Q: The target is a YozE SAM-like domain-containing protein from Clostridium, possibly a single domain of it.

Target sequence: MNRIILVDEKTTFRQWIVKSYLDNNPRGDLARDVLKDVNFPNTHDYSEMVDYLRYKKACKEAMDVFRSSYRTFAKLKGLD

Starting antibody Fv, heavy (HC) and light (LC) chains each numbered sequentially: VH: QVQLVQSGGEVKKPGASVKVSCKASGYTITKYSTSWVRQAPGQGLEWMGWIIKRIDDENYEQKFQGRVTMTTDTSTGTAYMELRSLTSDDTAVYYCARRDIDGLSGIDIWAFDVWGQGTTVTVSS VL: DIQLTQSPDSLAVSLGERATINCKSSQSLLHRSYKRSVLAWYQQKPGQPPKLLIYWASTRASGVPDRFSGSGSGTDFTLTISSLQAEDVAVYYCQQSYTKLFTFGGGTKVDIK

The two are predicted to dock like this:
């Protein structure tokens, strides 16, 4: 009975992460980078986003922030 | 020229609603946050909320939650603020103001750099 | 919410003298990545909308006279008018946009003594 649905099922990671654009933390940095990058995939496919970031040669720190942020996003959608 | 032009003053009765418009010229309204700020006679500035249409995000100050709706018509470049269930305490000048967004606006000010001229709303019986 | 406390509420300063306005924030406004504080100052004259004077605590907006300067970081900020002119009679507000819930200070009225 304690089901938490904090993010709409149709919301993509791109749509979710950009709302952190004011955050003073690594997630906020990612949000602002995604806002600048019109080609960042607007998709539900985790692997596509990982492949894109690798194609763009994202550094280890950026990749770690992406994975951590995606884990939070998935939890908020109830996909955990 | 970058400017914000607001609709004219209004007189309302208690319980009515008011919808104020704010037309942006000289810039792409969806690349900025639009805030609404009001000022009661002789009082300070009170931030009411903001909207960023491009990312479908908005945020309202707690006291206005449920009474205010902020929207943006991208085809006309016009922002709107609707305040419902008016009381005499809502008598004020209402301003729209833009704020840049890092990663979207292309500038790095993080402040209200352009303001509308203000719209006077008077609520009286 | 971040509270901004301005002091004094009002002051009277002789023409050509220095006016000093303080703003204190209930928490730090220092941005980690930009290494600058997200604090702005506005001037409002009677019957007019506010006008941006200073952003990032110390950067003058375009067209703002050199007599206006901002200083401070973190939680303590100051607006200084080095030589008060007649046209500087106004109410001055500090404002933070560090969080999604923007707030203004209470304002400081500046008059000629």
């Amino acid at each position: 009975m304690n089901r938490i649905i904090l993010v709409d099922e149709k919301t993509t990671f791109r749509q979710w992460i950009v709302k952190s654009y004011l955050d003073n933390n690594p997630r906020g940095d990612l949000a602002r980078d995604v806002l600048k990058d019109v080609n960042f995939p607007n998709t539900h496919d985790y692997s596509e986003m990982v492949d894109y970031l690798r194609y763009k040669k994202a550094c280890k720190e950026a990749m770690d922030v992406f994975r951590s942020s995606y884990r939070t996003f998935a939890k908020l959608k109830g996909l955990d | 020229q970058v400017q914000l032009v607001q609709s004219g003053g209004e007189v309302k009765k208690p319980g009515a609603s008011v919808k104020v418009s704010c037309k942006a010229s000289g810039y792409t309204i969806t690349k900025y946050s639009t805030s609404w700020v009001r000022q009661a006679p002789g009082q300070g500035l009170e931030w009411m909320g903001w909207i960023i249409k491009r990312i479908d995000d908005e945020n309202y100050e707690q006291k206005f939650q449920g009474r205010v709706t902020m929207t943006t018509d991208t085809s006309t470049g016009t922002a709107y603020m609707e305040l419902r269930s008016l009381t005499s305490d809502d008598t004020a000048v209402y301003y729209c103001a833009r704020r840049d967004i890092d990663g979207l606006s292309g500038i790095d000010i993080w402040a209200f750099d352009v303001w509308g001229q203000g719209t006077t709303v008077t609520v009286s019986s | 919410d971040i509270q901004l406390t301005q002091s004094p509420d009002s002051l009277a300063v002789s023409l050509g003298e220095r006016a000093t306005i303080n703003c204190k924030s209930s928490q730090s406004l220092l941005h980690r990545s930009y290494k600058r504080s997200v604090l702005a100052w506005y001037q409002q004259k009677p019957g007019q909308p506010p006008k941006l004077l200073i952003y990032w605590a110390s950067t003058r907006a375009s067209g703002v006279p050199d007599r206006f300067s901002g200083s401070g970081s973190g939680t303590d900020f100051t607006l200084t008018i080095s030589s008060l002119q007649a046209e500087d009679v106004a109410v001055y507000y500090c404002q933070q946009s560090y969080t999604k819930l923007f707030t203004f200070g209470g304002g400081t009225k500046v008059d000629i003594k």

A: All structures and binding outcomes here are computed, and none is measured.

Q: How does the candidate HC K31D + HC I52A fare?

A: It is a poorer predicted binder than the start. HC K31, in CDR-H1, has no lasting contact, while HC I52, in CDR-H2, rests against target Y21. The candidate cannot be placed reliably on the target. Alanine may leave that aromatic ring uncovered, but the charge reversal could also be responsible.

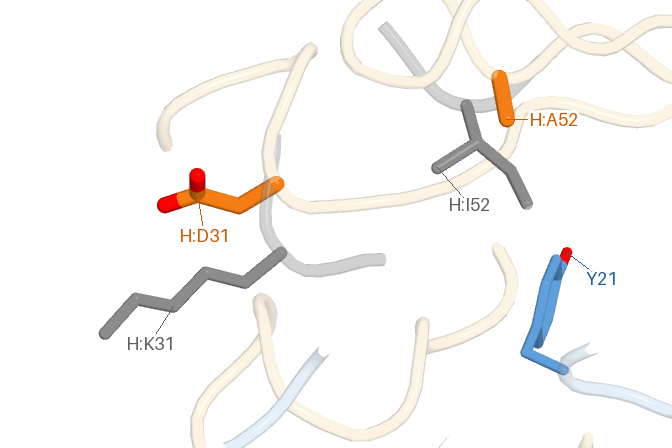
HC K31D + HC I52A near target Y21, with old side chains in gray, new ones in orange and target residues in blue. These views use one predicted model apiece and draw its polar contacts as dashes; the description keeps to bonds found in a majority of the models.

Q: What about HC D56Y, also in CDR-H2?

A: Predicted affinity is about unchanged. Aspartate and tyrosine both only graze target K19, so this side chain seems to matter little. The start remains the running best.

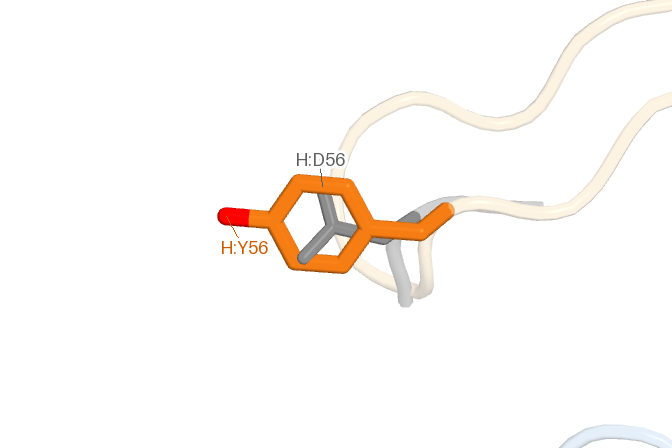
HC D56Y, with no target residue near enough to be drawn.

Q: And its neighbor, HC I55N?

A: The calculation disfavors it. HC I55 lies against target V18, K19 and Y21, where a helix gives way to a loop, and with asparagine the binding mode becomes uncertain. A polar amide is probably a poor partner for the valine, the aromatic ring and the lysine's hydrocarbon stem.

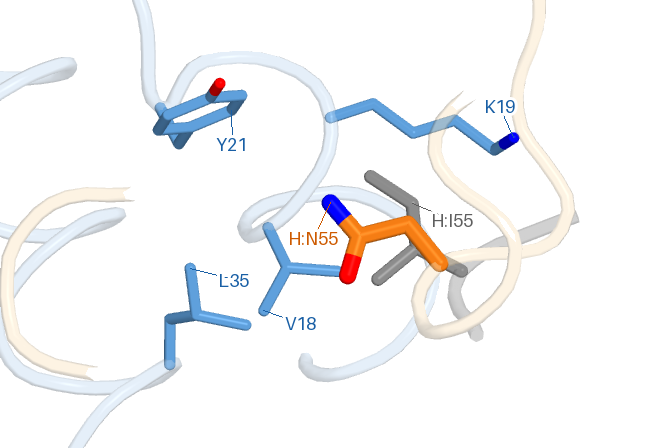
HC I55N with target V18, K19, Y21 and L35.

Q: What does HC W110I do in CDR-H3?

A: It leaves predicted affinity roughly level and is not kept. The tryptophan touches target L22, whereas isoleucine makes no consistent contact. HC W50 now meets that leucine and LC K100 forms a salt bridge with target D23, while LC L30 and LC H31 lose their contacts with target N24. These gains and losses may cancel.

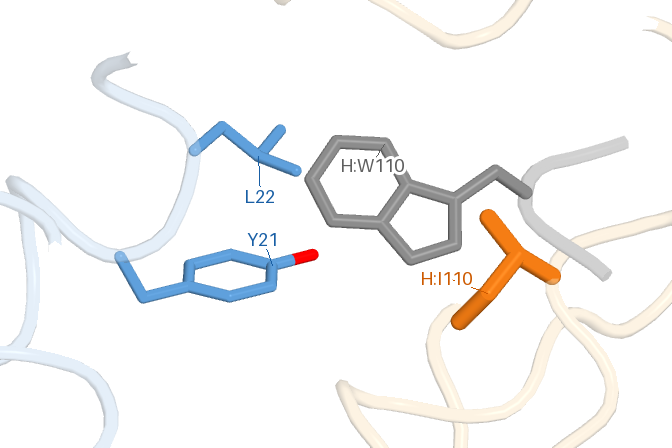
HC W110I with target Y21 and L22.

Q: How does LC S33Y turn out?

A: Predicted affinity falls. This CDR-L1 serine hydrogen-bonds to D29 in a target helix, and the tyrosine version yields no dependable complex. Tyrosine also has a hydroxyl, but at the end of a bulky ring, so it probably cannot make the same close approach.

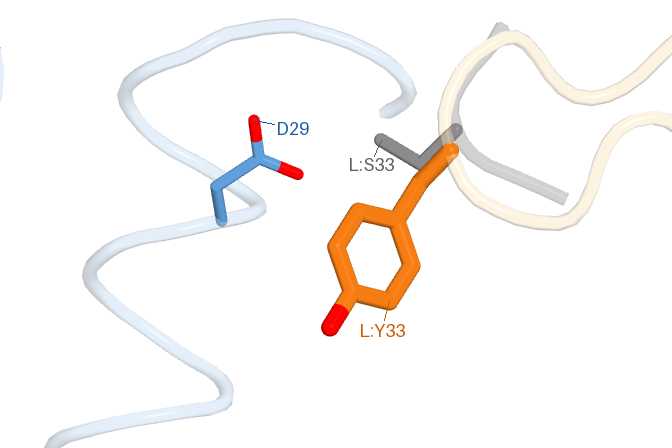
LC S33Y with target D29.

Q: What happens with HC D102L, in CDR-H3?

A: The calculation has no clear preference, and the running best stays. Aspartate lies against target R32, while leucine meets target L35 instead. That hydrophobic pairing may be offset elsewhere: LC R32 loses its salt bridge to target D29 and its contact with target N25, and HC R54 comes near the like-charged target R14.

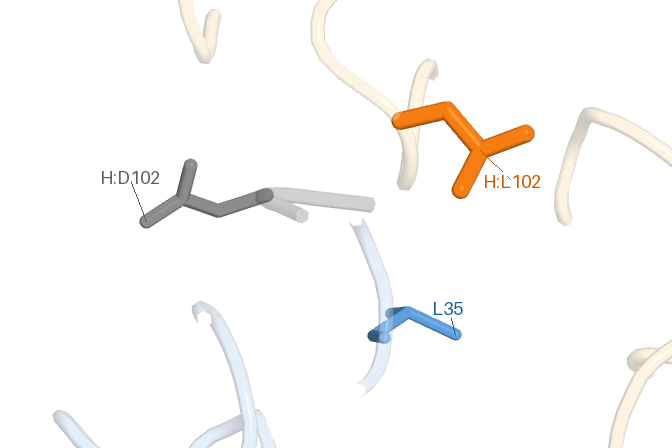
HC D102L with target L35, the old binder overlaid on the new pose.

Q: And HC D102G + HC G103Y?

A: This pair makes a poorer predicted binder. HC D102 touches target R32, and HC G103 brushes target R32, L35 and K36; afterwards no placement is trustworthy. Tyrosine might crowd that helical surface, or moving the glycine might reshape the loop, but the two mutations cannot be judged separately.

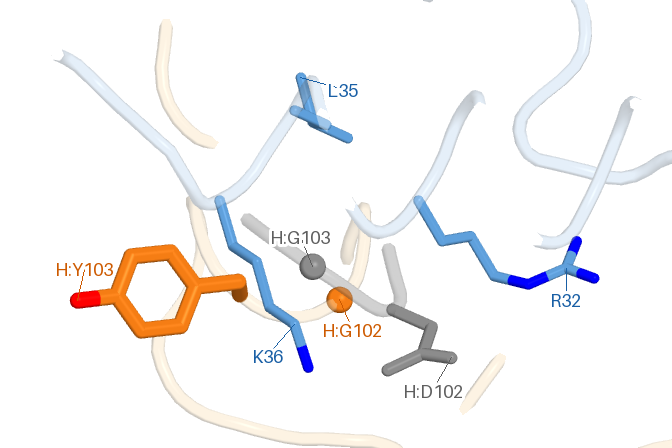
HC D102G + HC G103Y with target R32, L35 and K36.

Q: How about LC S97Y + LC K100S, in CDR-L3?

A: The calculation disfavors the combination. LC S97 only skims target L22, whereas LC K100 leans on it and hydrogen-bonds to the backbone of target K19. The candidate's binding mode is unresolved. Serine may lack the reach of lysine, though the added tyrosine could also interfere.

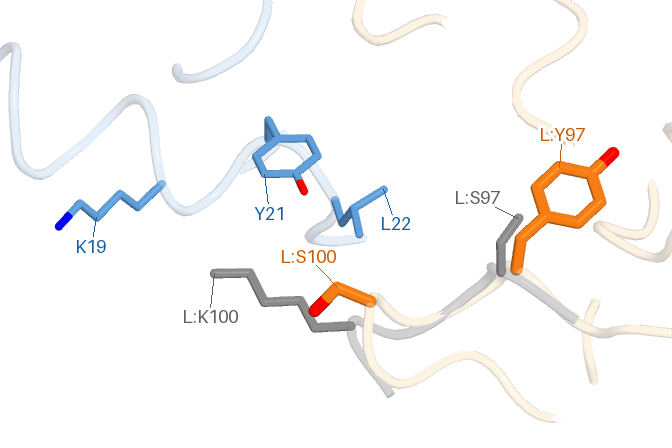
LC S97Y + LC K100S with target K19, Y21 and L22, the variant overlaid on the earlier design's pose.

Q: What comes of LC F102I in the same loop?

A: Predicted binding is much the same, so the mutation is left behind. Phenylalanine touches target L22, and isoleucine has no persistent contact. The ring appears dispensable, perhaps because other binder residues also cover that leucine.

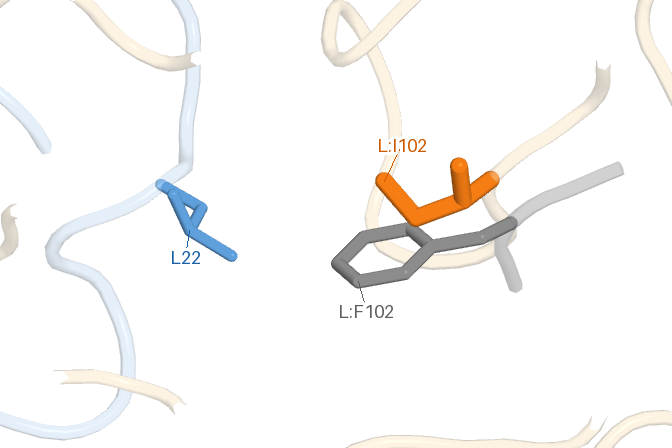
LC F102I with target L22.

Q: And LC K100D alone?

A: Predicted affinity drops, and the complex can no longer be modelled with confidence. Aspartate is short and cannot donate the lysine's hydrogen bond to the target K19 backbone. It probably also covers target L22 less well, and brings negative charge toward backbone carbonyls and target D23.

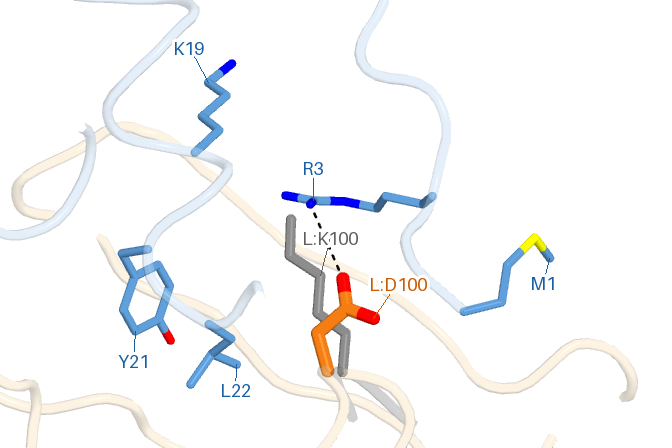
LC K100D with target M1, R3, K19, Y21 and L22.

Q: What does LC L30Y do in CDR-L1?

A: Predicted affinity rises, and this candidate becomes the running best. Both residues make the same backbone hydrogen bond to target N24. The new contact is elsewhere, between LC Y34 and target R32. The added ring may influence how the loop sits, but its own contacts do not explain the gain.

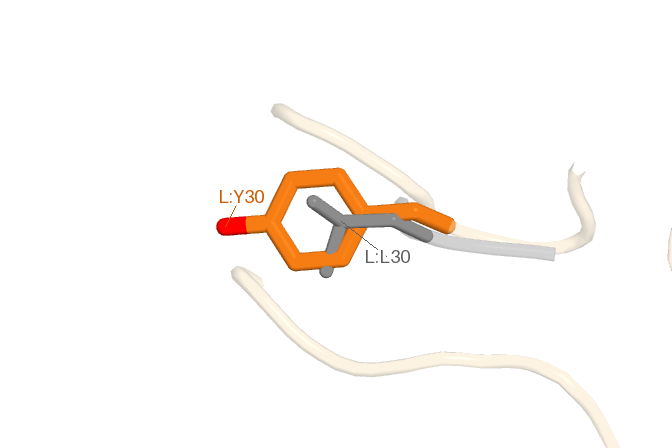
LC L30Y, with no target residue within drawing range.

Q: On that background, how does HC I52W + HC R99H fare?

A: The calculation favors it, and both mutations are carried forward. Tryptophan keeps the isoleucine's contact with target Y21 and extends to target L35. In CDR-H3, HC R99 grazes target L22, while histidine has no regular contact. HC R54 also gains contact with target L35, including a hydrogen bond to its backbone, and HC I101 reaches target L22, though HC D102 leaves target R32. A broad ring spanning hydrophobic residues is a plausible explanation, but neither mutation is tested alone.

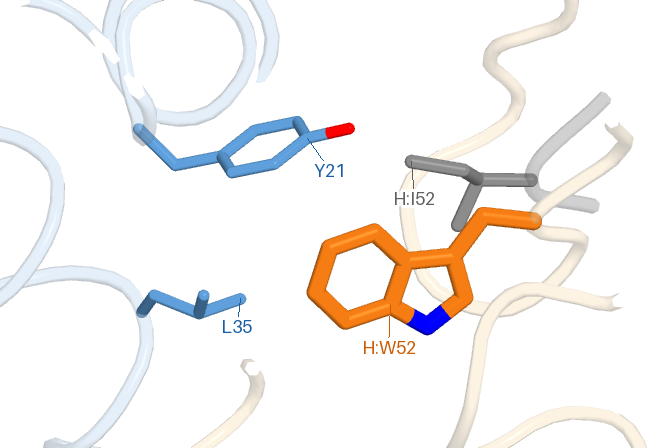
HC I52W with target Y21 and L35.

Q: What about LC Y98L, in CDR-L3?

A: It is a poorer predicted binder than the running best. Tyrosine both lies against target N24 and hydrogen-bonds to it, while leucine keeps only the packing. LC R32 gains contact with that asparagine, but LC Y34 loses target R32 and LC K100 loses target Y21. The result suggests that the exposed amide needs a polar partner as well as cover.

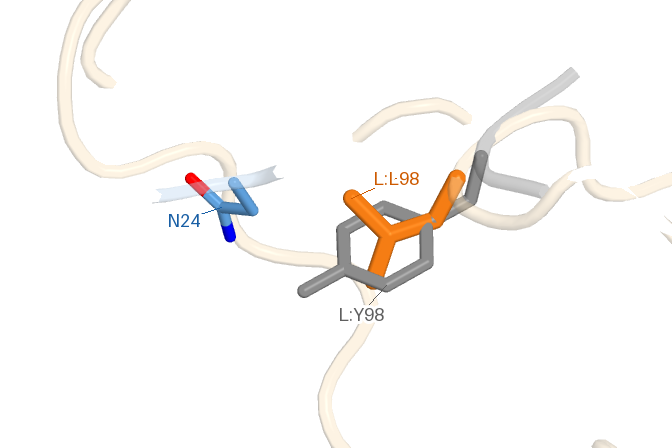
LC Y98L with target N24.

Q: And HC W110R?

A: Predicted affinity falls. In the running best this tryptophan touches target L22 and R32, and arginine retains only the leucine. HC I101 also loses target L22, and HC D108 loses its salt bridge to target K36. Since isoleucine is tolerated here in the starting design, the trouble may be positive charge near target R32 and K36 more than the missing ring.

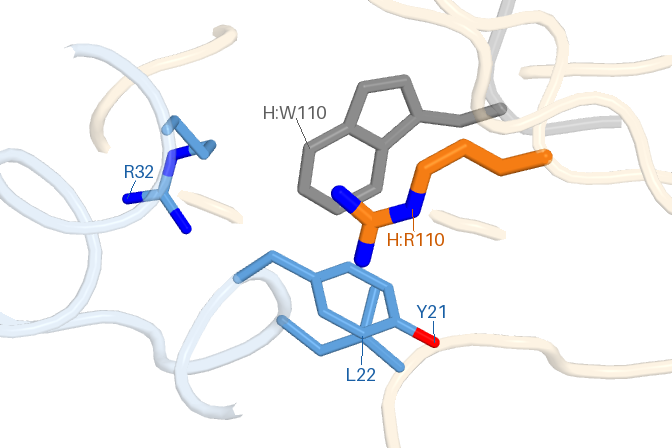
HC W110R with target Y21, L22 and R32.

Q: How does LC K100Y turn out?

A: It is a better predicted binder and takes over as the running best. Lysine lies against target Y21 and L22 and hydrogen-bonds to the target K19 backbone. Tyrosine keeps those contacts and adds packing with target R3, S20 and D23. Its modelled hydrogen-bond partners include the target backbone from K19 through D23 and the D23 side chain, though probably not all at once. HC D57 also gains a salt bridge to target R3. A long side chain with a hydrogen-bond donor seems to suit this site, which fits the earlier results with short serine and aspartate, and the ring offers more surface than lysine.

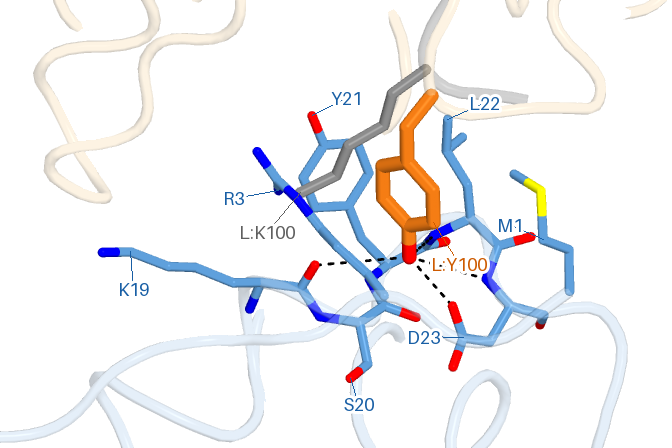
LC K100Y with target M1, R3, K19, S20, Y21, L22 and D23.

Q: Which design is best overall?

A: The one carrying HC I52W + HC R99H + LC L30Y + LC K100Y. It is a far better predicted binder than the start, and its interface is modelled with confidence.

Final sequences: VH: QVQLVQSGGEVKKPGASVKVSCKASGYTITKYSTSWVRQAPGQGLEWMGWIWKRIDDENYEQKFQGRVTMTTDTSTGTAYMELRSLTSDDTAVYYCARHDIDGLSGIDIWAFDVWGQGTTVTVSS VL: DIQLTQSPDSLAVSLGERATINCKSSQSLYHRSYKRSVLAWYQQKPGQPPKLLIYWASTRASGVPDRFSGSGSGTDFTLTISSLQAEDVAVYYCQQSYTYLFTFGGGTKVDIK

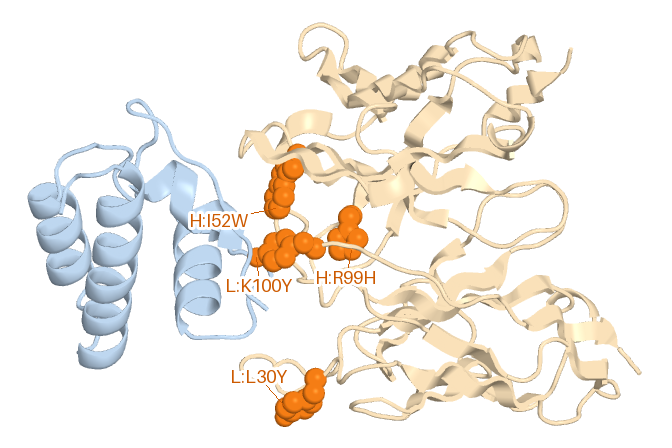
The whole final complex, with the target in pale blue, the binder in pale orange and side chains that differ from the start as orange spheres.

Q: What does this target want from a binder?

A: The predictions favor a binder that surrounds the target's Y21 to N24 loop and reaches the helices on either side. Around target V18, Y21 and L35 they favor hydrophobic side chains: isoleucine at HC 55 and tryptophan at HC 52, the latter supported only together with HC R99H. HC I101, HC W110 and LC F102 cover target L22, although the last two each tolerate isoleucine in the starting design.

The polar surface calls for well-placed hydrogen bonds: tyrosine at LC 100 along the target loop's backbone, tyrosine at LC 98 for target N24, and a small serine at LC 33 for target D29. Tyrosine is also favored at LC 30, seemingly for an indirect reason. HC D57 and HC D108 pair with target R3 and K36 in the final model, but neither is tested by mutation.

The calculation disfavors a polar amide at HC 55, a bulky ring at LC 33, loss of the hydrogen-bonding tyrosine at LC 98, a short acid at LC 100, and a positively charged arginine at HC 110.